The target is a bacterial Hcy-binding domain-containing protein: MISPEEAIAVARAGKAVRESLPIVVNLTYEPTPRGPRTMMGTSPERFIQMLTEQGVNVDAVGTNCGTGADDMAPVVSALRDCTDLPIVAYPNAGMPRMQNGVAVYDESPEVFSEKAAKLVDAGATMVGGCCGTTPKHIQHLCRRLADVR

The starting binder is a nanobody, numbered sequentially along its chain: EVQLVESGGGLVQPGGSLRLSCAASGVTGPVTRMGWFRQAPGKGREFVATHRIYEDEDRTNYADSVKGRFTISRDNAGNSVYLQMNSLRAEDTAVYYCLFDLRLSGGSYRIDTYWGQGTQVTVSS

Computed backbone of the complex, before any changes:
Amino acid sequence: MISPEEAIAVARAGKAVRESLPIVVNLTYEPTPRGPRTMMGTSPERFIQMLTEQGVNVDAVGTNCGTGADDMAPVVSALRDCTDLPIVAYPNAGMPRMQNGVAVYDESPEVFSEKAAKLVDAGATMVGGCCGTTPKHIQHLCRRLADVR
Amino acid sequence: EVQLVESGGGLVQPGGSLRLSCAASGVTGPVTRMGWFRQAPGKGREFVATHRIYEDEDRTNYADSVKGRFTISRDNAGNSVYLQMNSLRAEDTAVYYCLFDLRLSGGSYRIDTYWGQGTQVTVSS
Repeated sequence: MISPEEAIAVARAGKAVRESLPIVVNLTYEPTPRGPRTMMGTSPERFIQMLTEQGVNVDAVGTNCGTGADDMAPVVSALRDCTDLPIVAYPNAGMPRMQNGVAVYDESPEVFSEKAAKLVDAGATMVGGCCGTTPKHIQHLCRRLADVR
Repeated sequence: EVQLVESGGGLVQPGGSLRLSCAASGVTGPVTRMGWFRQAPGKGREFVATHRIYEDEDRTNYADSVKGRFTISRDNAGNSVYLQMNSLRAEDTAVYYCLFDLRLSGGSYRIDTYWGQGTQVTVSS
């Protein structure tokens, strides 16, 4: 699992090759009693601060995977609180369960789309899907987002 | 058209105070965020303070470097945001930009961000 420090180093190297190269940095955060944290304990707010301190200009930040859209909303909200960058969110289709040694994601397209669309309210610029999502999941999400008033 | 008008910048001694104001006009839709960002010479633009309404709750956040010294506030009646800056230090020297997020009406999920022109704050002894 890549650390925030490694993600920043890769982004810096990419920008050193060509400054106009679009760079998106996504990290995976897990819920904790003190708020969302990466495996190394970095908060979304701390990650944004690290980018600023190191002078690394990325084009978007975000999050993917984790345990699903409900757990992702606090991450998106924390990022939106402290950055003007586009925010990308790619949740899983629900919590995984093991079936014959393989992770299975059972969230229906309807439930997924309802939860994922709320990420826009949390501050996401782009919302898609990660583990367990199918074309039907994305179709329902697109339909729901077109209905937002 | 949406316009942001900033005021309150200037030159101040270390330990002094300034109050920044930003008034938005032409706003015809829901405002999801108001805030302040700053850009010091030779650095990227950095977060200072934001005020958001999310799930009908007010949320206020500050950069660690300004917590306890800066206070963001907003006007209930107008679309205005303020930044009270106390105990100013040389490292607070920057151009300060106000920011306004607007959710477009008409079924769009897009959020448009509007920026002020920036106002210079200089802290120098």

All structures and outcomes here are computed predictions, and none has been tested by experiment.

## Step 1: S108R

In the starting design, our first baseline, S108 of CDR3 only grazes the target's V148. With S108R, predicted affinity decreases sharply. The model finds no reliable binding pose, which so light an original contact does not explain.

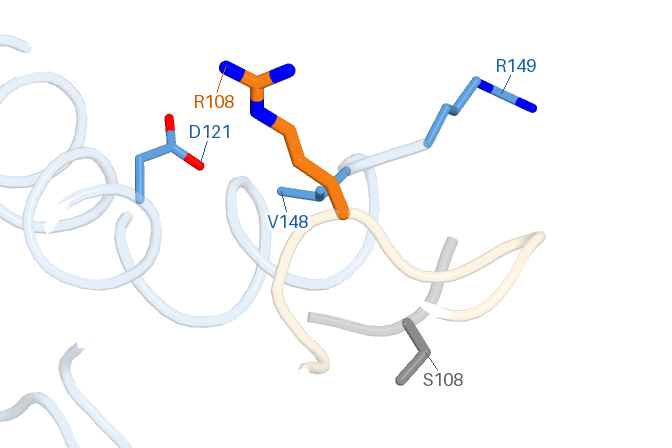
S108R overlaid on the baseline pose near D121, V148 and R149, with the old side chain gray, the new one orange and target residues blue. The close-ups each come from a single predicted structure, whose polar contacts are dashed; the description keeps to bonds found in a majority of the models.

## Step 2: R52M and D101E

R52 in CDR2 forms a salt bridge with the target's D81, hydrogen-bonds to S77 and the A122 backbone, and lies against R80. D101 in CDR3 just brushes R80. Together, R52M and D101E are expected to reduce affinity greatly. Methionine cannot replace arginine's polar bonds, a likely cause, though the swaps are not separated.

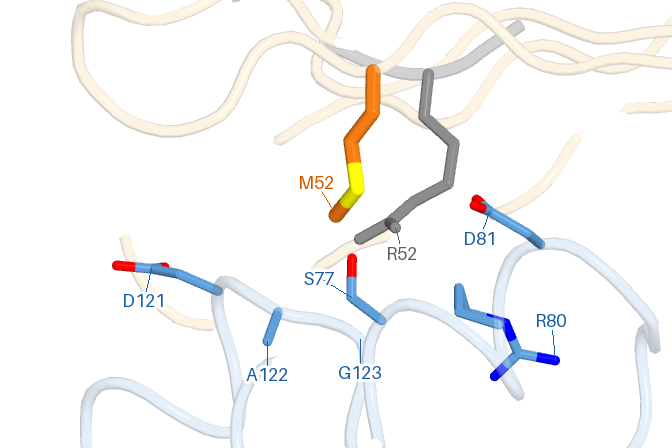
R52M near the target's S77, R80, D81 and A122.

## Step 3: Y109S

Y109 in CDR3 rests on the target's V120 and L145. When Y109S shortens it, predicted affinity decreases steeply. No dependable pose remains, suggesting that this hydrophobic patch needs a large side chain to cover it.

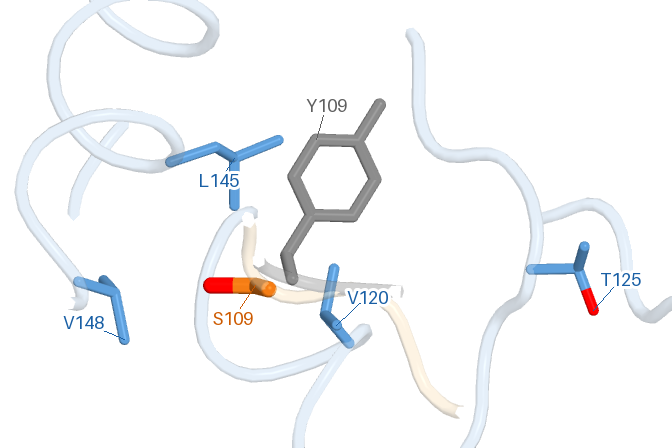
Y109S near the target's V120 and L145.

## Step 4: R103M and S108T

In CDR3, R103 makes a salt bridge with the target's D121, while S108 skims V148. Combining R103M with S108T is expected to reduce affinity. The pose becomes uncertain, perhaps because the charge pair is lost, although S108T may contribute.

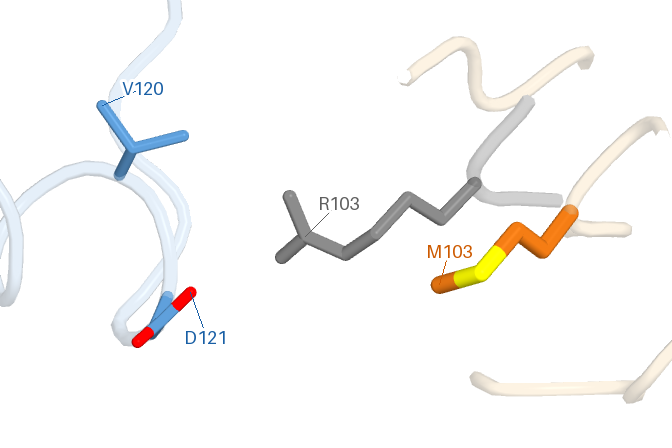
R103M near the target's V120 and D121.

## Step 5: R33Q and T50Y

R33 in CDR1 hydrogen-bonds to the target's backbone at R80 and T83, despite R80's like charge. T50 in CDR2 bonds to the D81 backbone. R33Q with T50Y brings a large decrease in predicted affinity. Glutamine may fall short of its partners, or tyrosine may crowd the site.

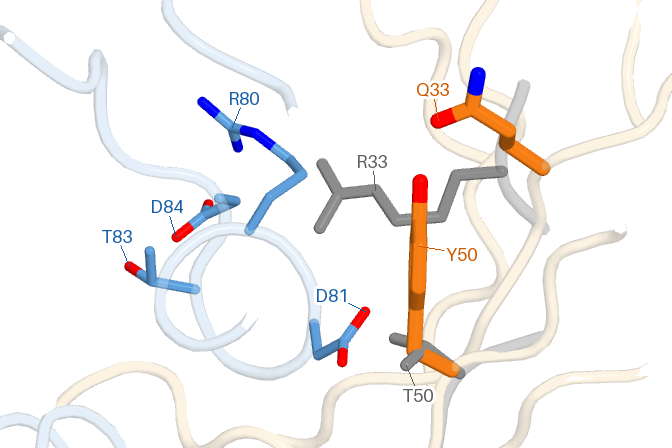
R33Q and T50Y overlaid on the baseline pose near the target's R80, D81 and T83.

## Step 6: Y54L and R59F

In CDR2, Y54 lies against the target's D121 and A122, and R59 bonds to S77 and pairs with D81. Under Y54L and R59F, predicted affinity decreases markedly. Phenylalanine can make neither of R59's polar contacts, which may be the cause, but the swaps are tested only together.

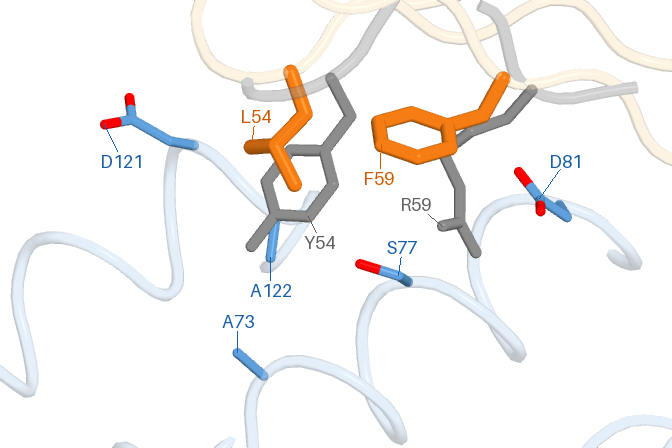
Y54L and R59F near the target's S77, D81, D121 and A122.

## Step 7: Y54E and R103Y

Both Y54 and R103 touch the target's D121, by packing and by a salt bridge respectively. The pair Y54E and R103Y is expected to reduce affinity substantially. Adding a negative charge near D121 while removing a positive one plausibly disfavors docking.

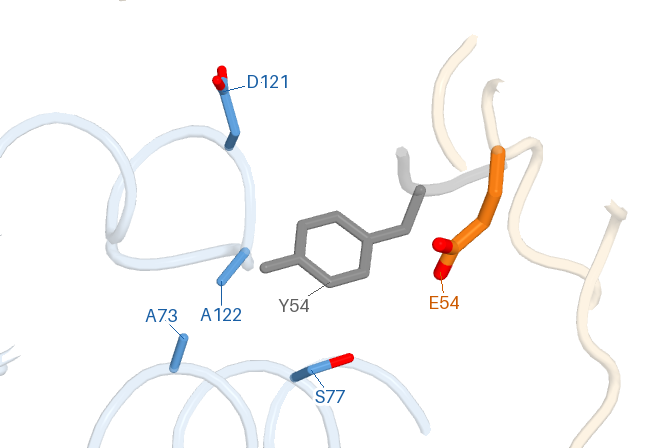
Y54E overlaid on the baseline pose near the target's D121 and A122.

## Step 8: R59I

R59I alone replaces the arginine that bonds to the target's S77 and D81. Predicted affinity decreases sharply. With no convincing pose left, this single swap suggests that the baseline depends on R59's polar contacts.

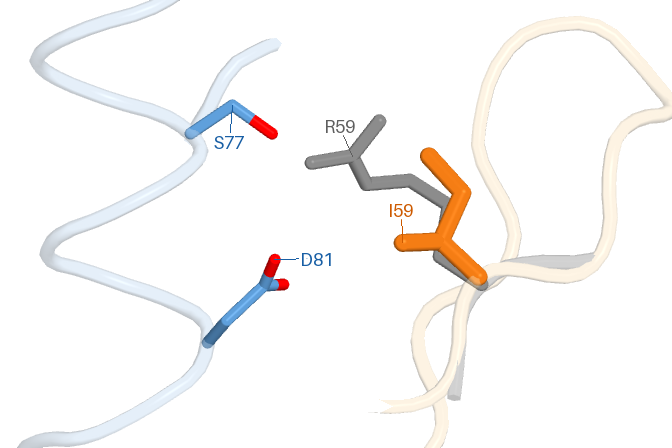
R59I overlaid on the baseline pose near the target's S77 and D81.

## Step 9: R59K and G107S

R59K again alters the partner of the target's S77 and D81. G107S changes a CDR3 glycine lying loosely against L145, A146, V148 and R149. The result is a large decrease in predicted affinity. Lysine keeps the charge but may not reproduce arginine's hydrogen bonds; an effect of G107S cannot be excluded.

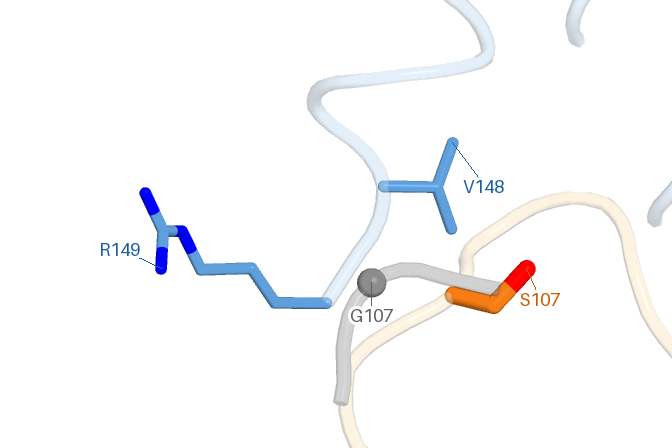
G107S overlaid on the baseline pose near the target's V148 and R149.

## Step 10: R33A

R33A trims away the side chain that reaches the target's backbone at R80 and T83. This is expected to reduce affinity greatly. The model no longer settles on a pose, so R33's bonds probably outweigh any repulsion from R80.

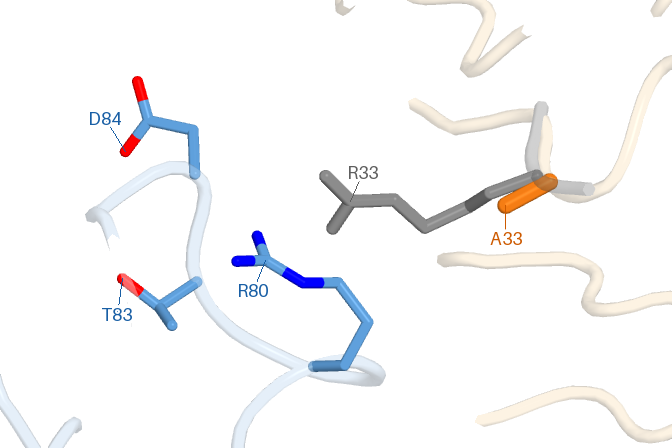
R33A overlaid on the baseline pose near the target's R80 and T83.

## Step 11: R52Q and R59G

R52Q and R59G replace the two CDR2 arginines that grip the target's S77 and D81. Predicted affinity decreases steeply. Neither new residue can form a salt bridge, which probably leaves D81 poorly matched.

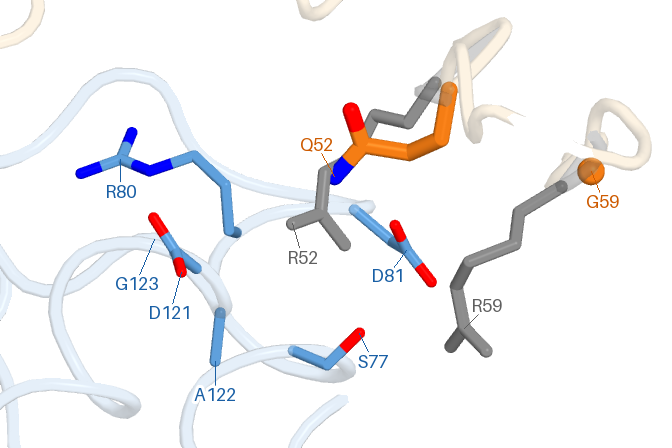
R52Q and R59G overlaid on the baseline pose near the target's S77 and D81.

## Step 12: R33E and Y109L

R33E reverses the charge of the residue bonded to the target's R80 and T83, while Y109L removes the ring on V120 and L145. A large decrease in predicted affinity follows. Glutamate cannot donate hydrogen bonds to backbone carbonyls and leucine covers less surface, so either could be responsible.

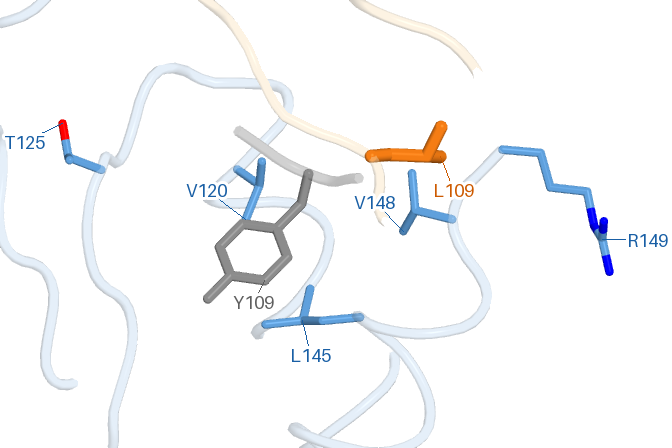
Y109L overlaid on the baseline pose near the target's V120 and L145.

## Step 13: S108R and T113R

In CDR3, S108 lightly touches the target's V148, and T113 has no lasting contact. With S108R and T113R, predicted affinity increases, and this design becomes the baseline.

R113 forms a salt bridge with the target's D84 and bonds to the R80 backbone, despite the like charge nearby. R108 only grazes D121 and V148. The pose shifts: binder R33 trades its backbone bonds for a salt bridge with D81, and Y109 reaches A117. Since S108R alone lowers predicted affinity, the gain points to T113R, probably through its new polar bonds.

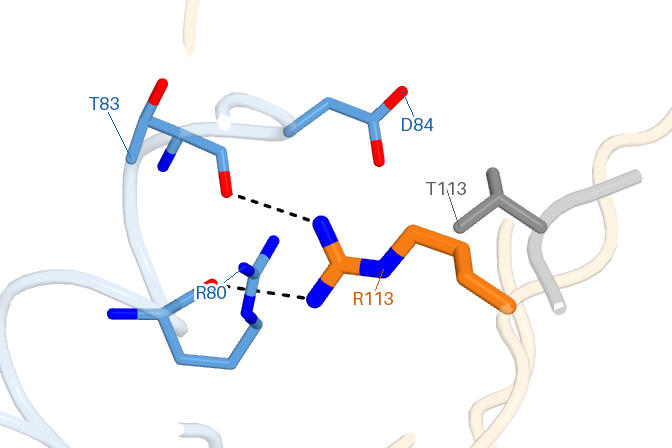
T113R near the target's R80, T83 and D84.

## Step 14: R108V and R113T

R108V changes a residue skimming the target's D121 and V148, and R113T removes the partner of D84 and R80. This is expected to reduce affinity, so both arginines stay. V108 just brushes L145 and V148, T113 holds nothing, and R33 returns to its earlier bonds. The reversal supports R113 as an anchor for the shifted pose.

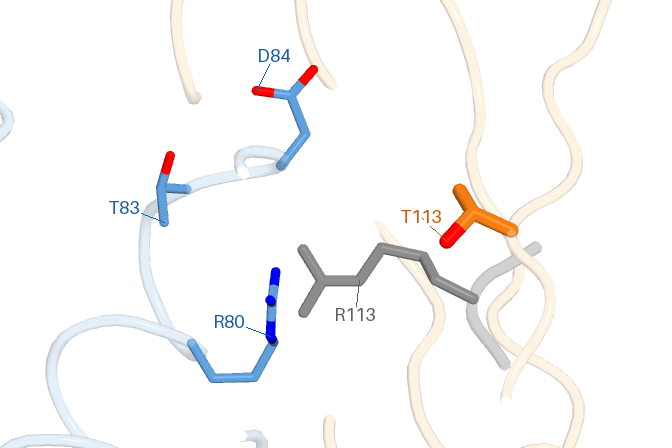
R113T near the target's R80, T83 and D84.

## Step 15: G107I

G107 now has only a faint contact with the target's V148. With G107I, predicted affinity is essentially unchanged, and the baseline keeps glycine. Isoleucine merely grazes D147, apparently burying too little to matter, while binder R33 gains a bond to the S77 backbone.

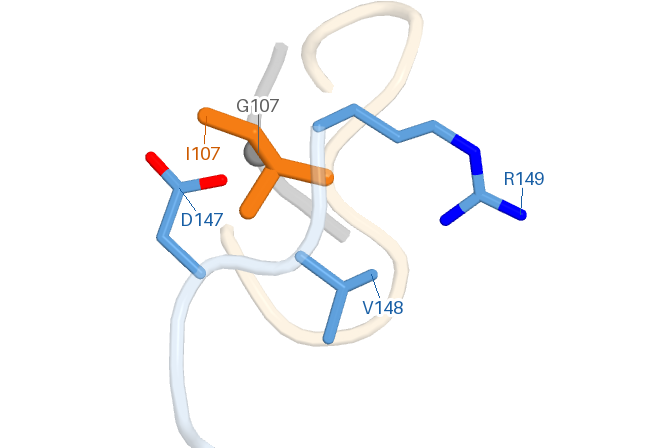
G107I near the target's D147, V148 and R149.

## Step 16: R110G

R110 in CDR3 makes only glancing contact with the target's V120. R110G is expected to enhance affinity greatly and is carried forward. The G110 backbone hydrogen-bonds to the target's D121, perhaps because removing the side chain lets the loop settle closer. Elsewhere, framework D64 gains a salt bridge with the target's R46 and a backbone bond to Q49, though it also approaches the like-charged E53.

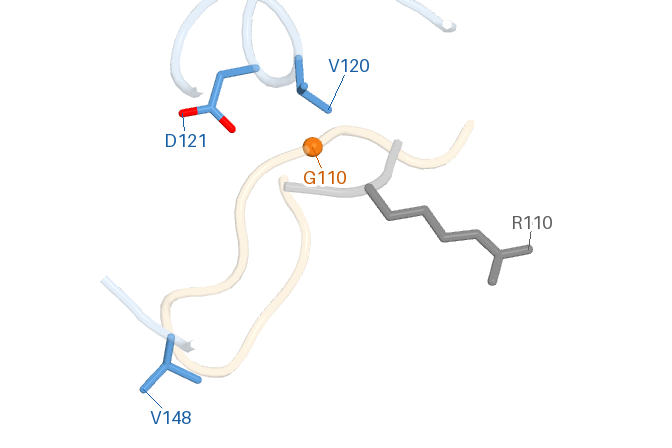
R110G near the target's V120, D121 and V148.

## Step 17: Y54S and G106D

By now Y54 only brushes the target's S77, and G106 in CDR3 skims V148. Predicted affinity increases with Y54S and G106D, and both join the baseline. S54 has no stable contact and D106 still only skims V148. Binder I111 now packs against D121, while G107 loses a hydrogen bond to R149. These contacts do not clearly explain the gain or assign it to either swap.

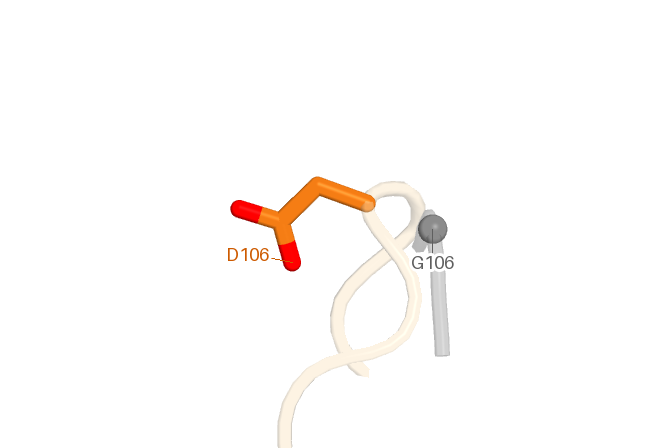
A close-up of G106D, with no target residue near enough to be drawn.

## Step 18: D106W and R113S

D106W enlarges a residue at the edge of the target's V148, and R113S shortens the one bonded to D84 and R80. Predicted affinity decreases sharply, so neither is kept. No reliable pose emerges. Losing the R113 salt bridge is a likely cause, though the bulky tryptophan may also interfere.

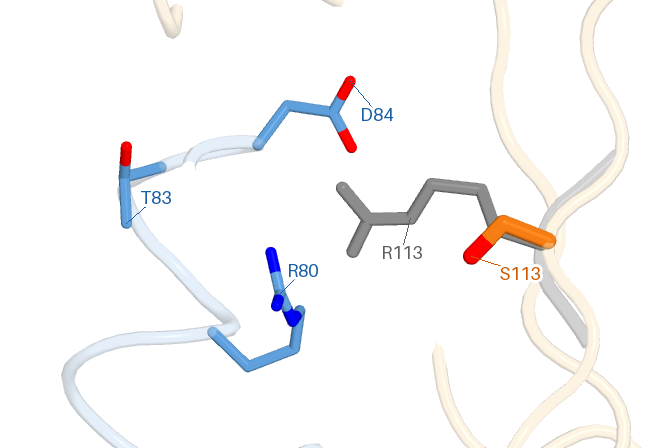
R113S overlaid on the baseline pose near the target's R80, T83 and D84.

## The resulting design

The best design comes from step 17 and carries Y54S, G106D, S108R, R110G and T113R. Its interface is modelled with confidence, and its predicted affinity is far above that of the start.

Final sequence: EVQLVESGGGLVQPGGSLRLSCAASGVTGPVTRMGWFRQAPGKGREFVATHRISEDEDRTNYADSVKGRFTISRDNAGNSVYLQMNSLRAEDTAVYYCLFDLRLSDGRYGIDRYWGQGTQVTVSS

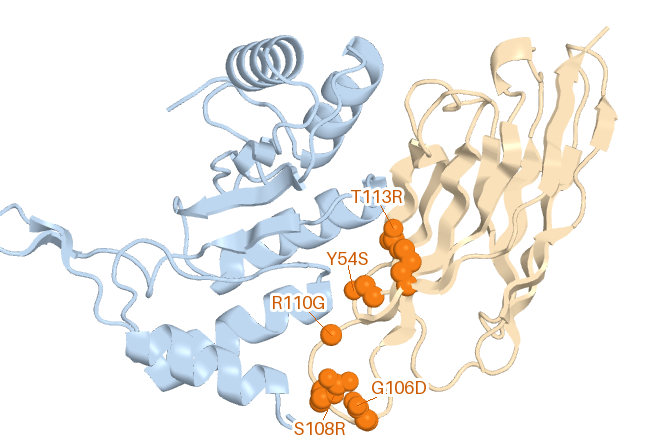
The final complex, with the target pale blue, the binder pale orange and the changed side chains as orange spheres.

## What this target wants

The predictions favor arginines facing the target's acidic residues. In the final model, binder R33 and R52 pair with D81, R113 with D84, and R59 with E45. Binder T50 and N61 add hydrogen bonds to D81, while the aromatic F37, F47 and W115 cover the stretch from D81 to D84.

In CDR3, the predictions favor a large aromatic at 109, lying against the target's A117, K118, R144 and L145. They also favor glycine at 110, whose backbone bonds to D121.

Avoid shrinking Y109, restoring arginine at 110, or replacing the acid-facing arginines. The evidence for those arginines is most direct at 33, 59 and 113, since R52 is changed only in pairs. Extra bulk at 107 brings no predicted benefit.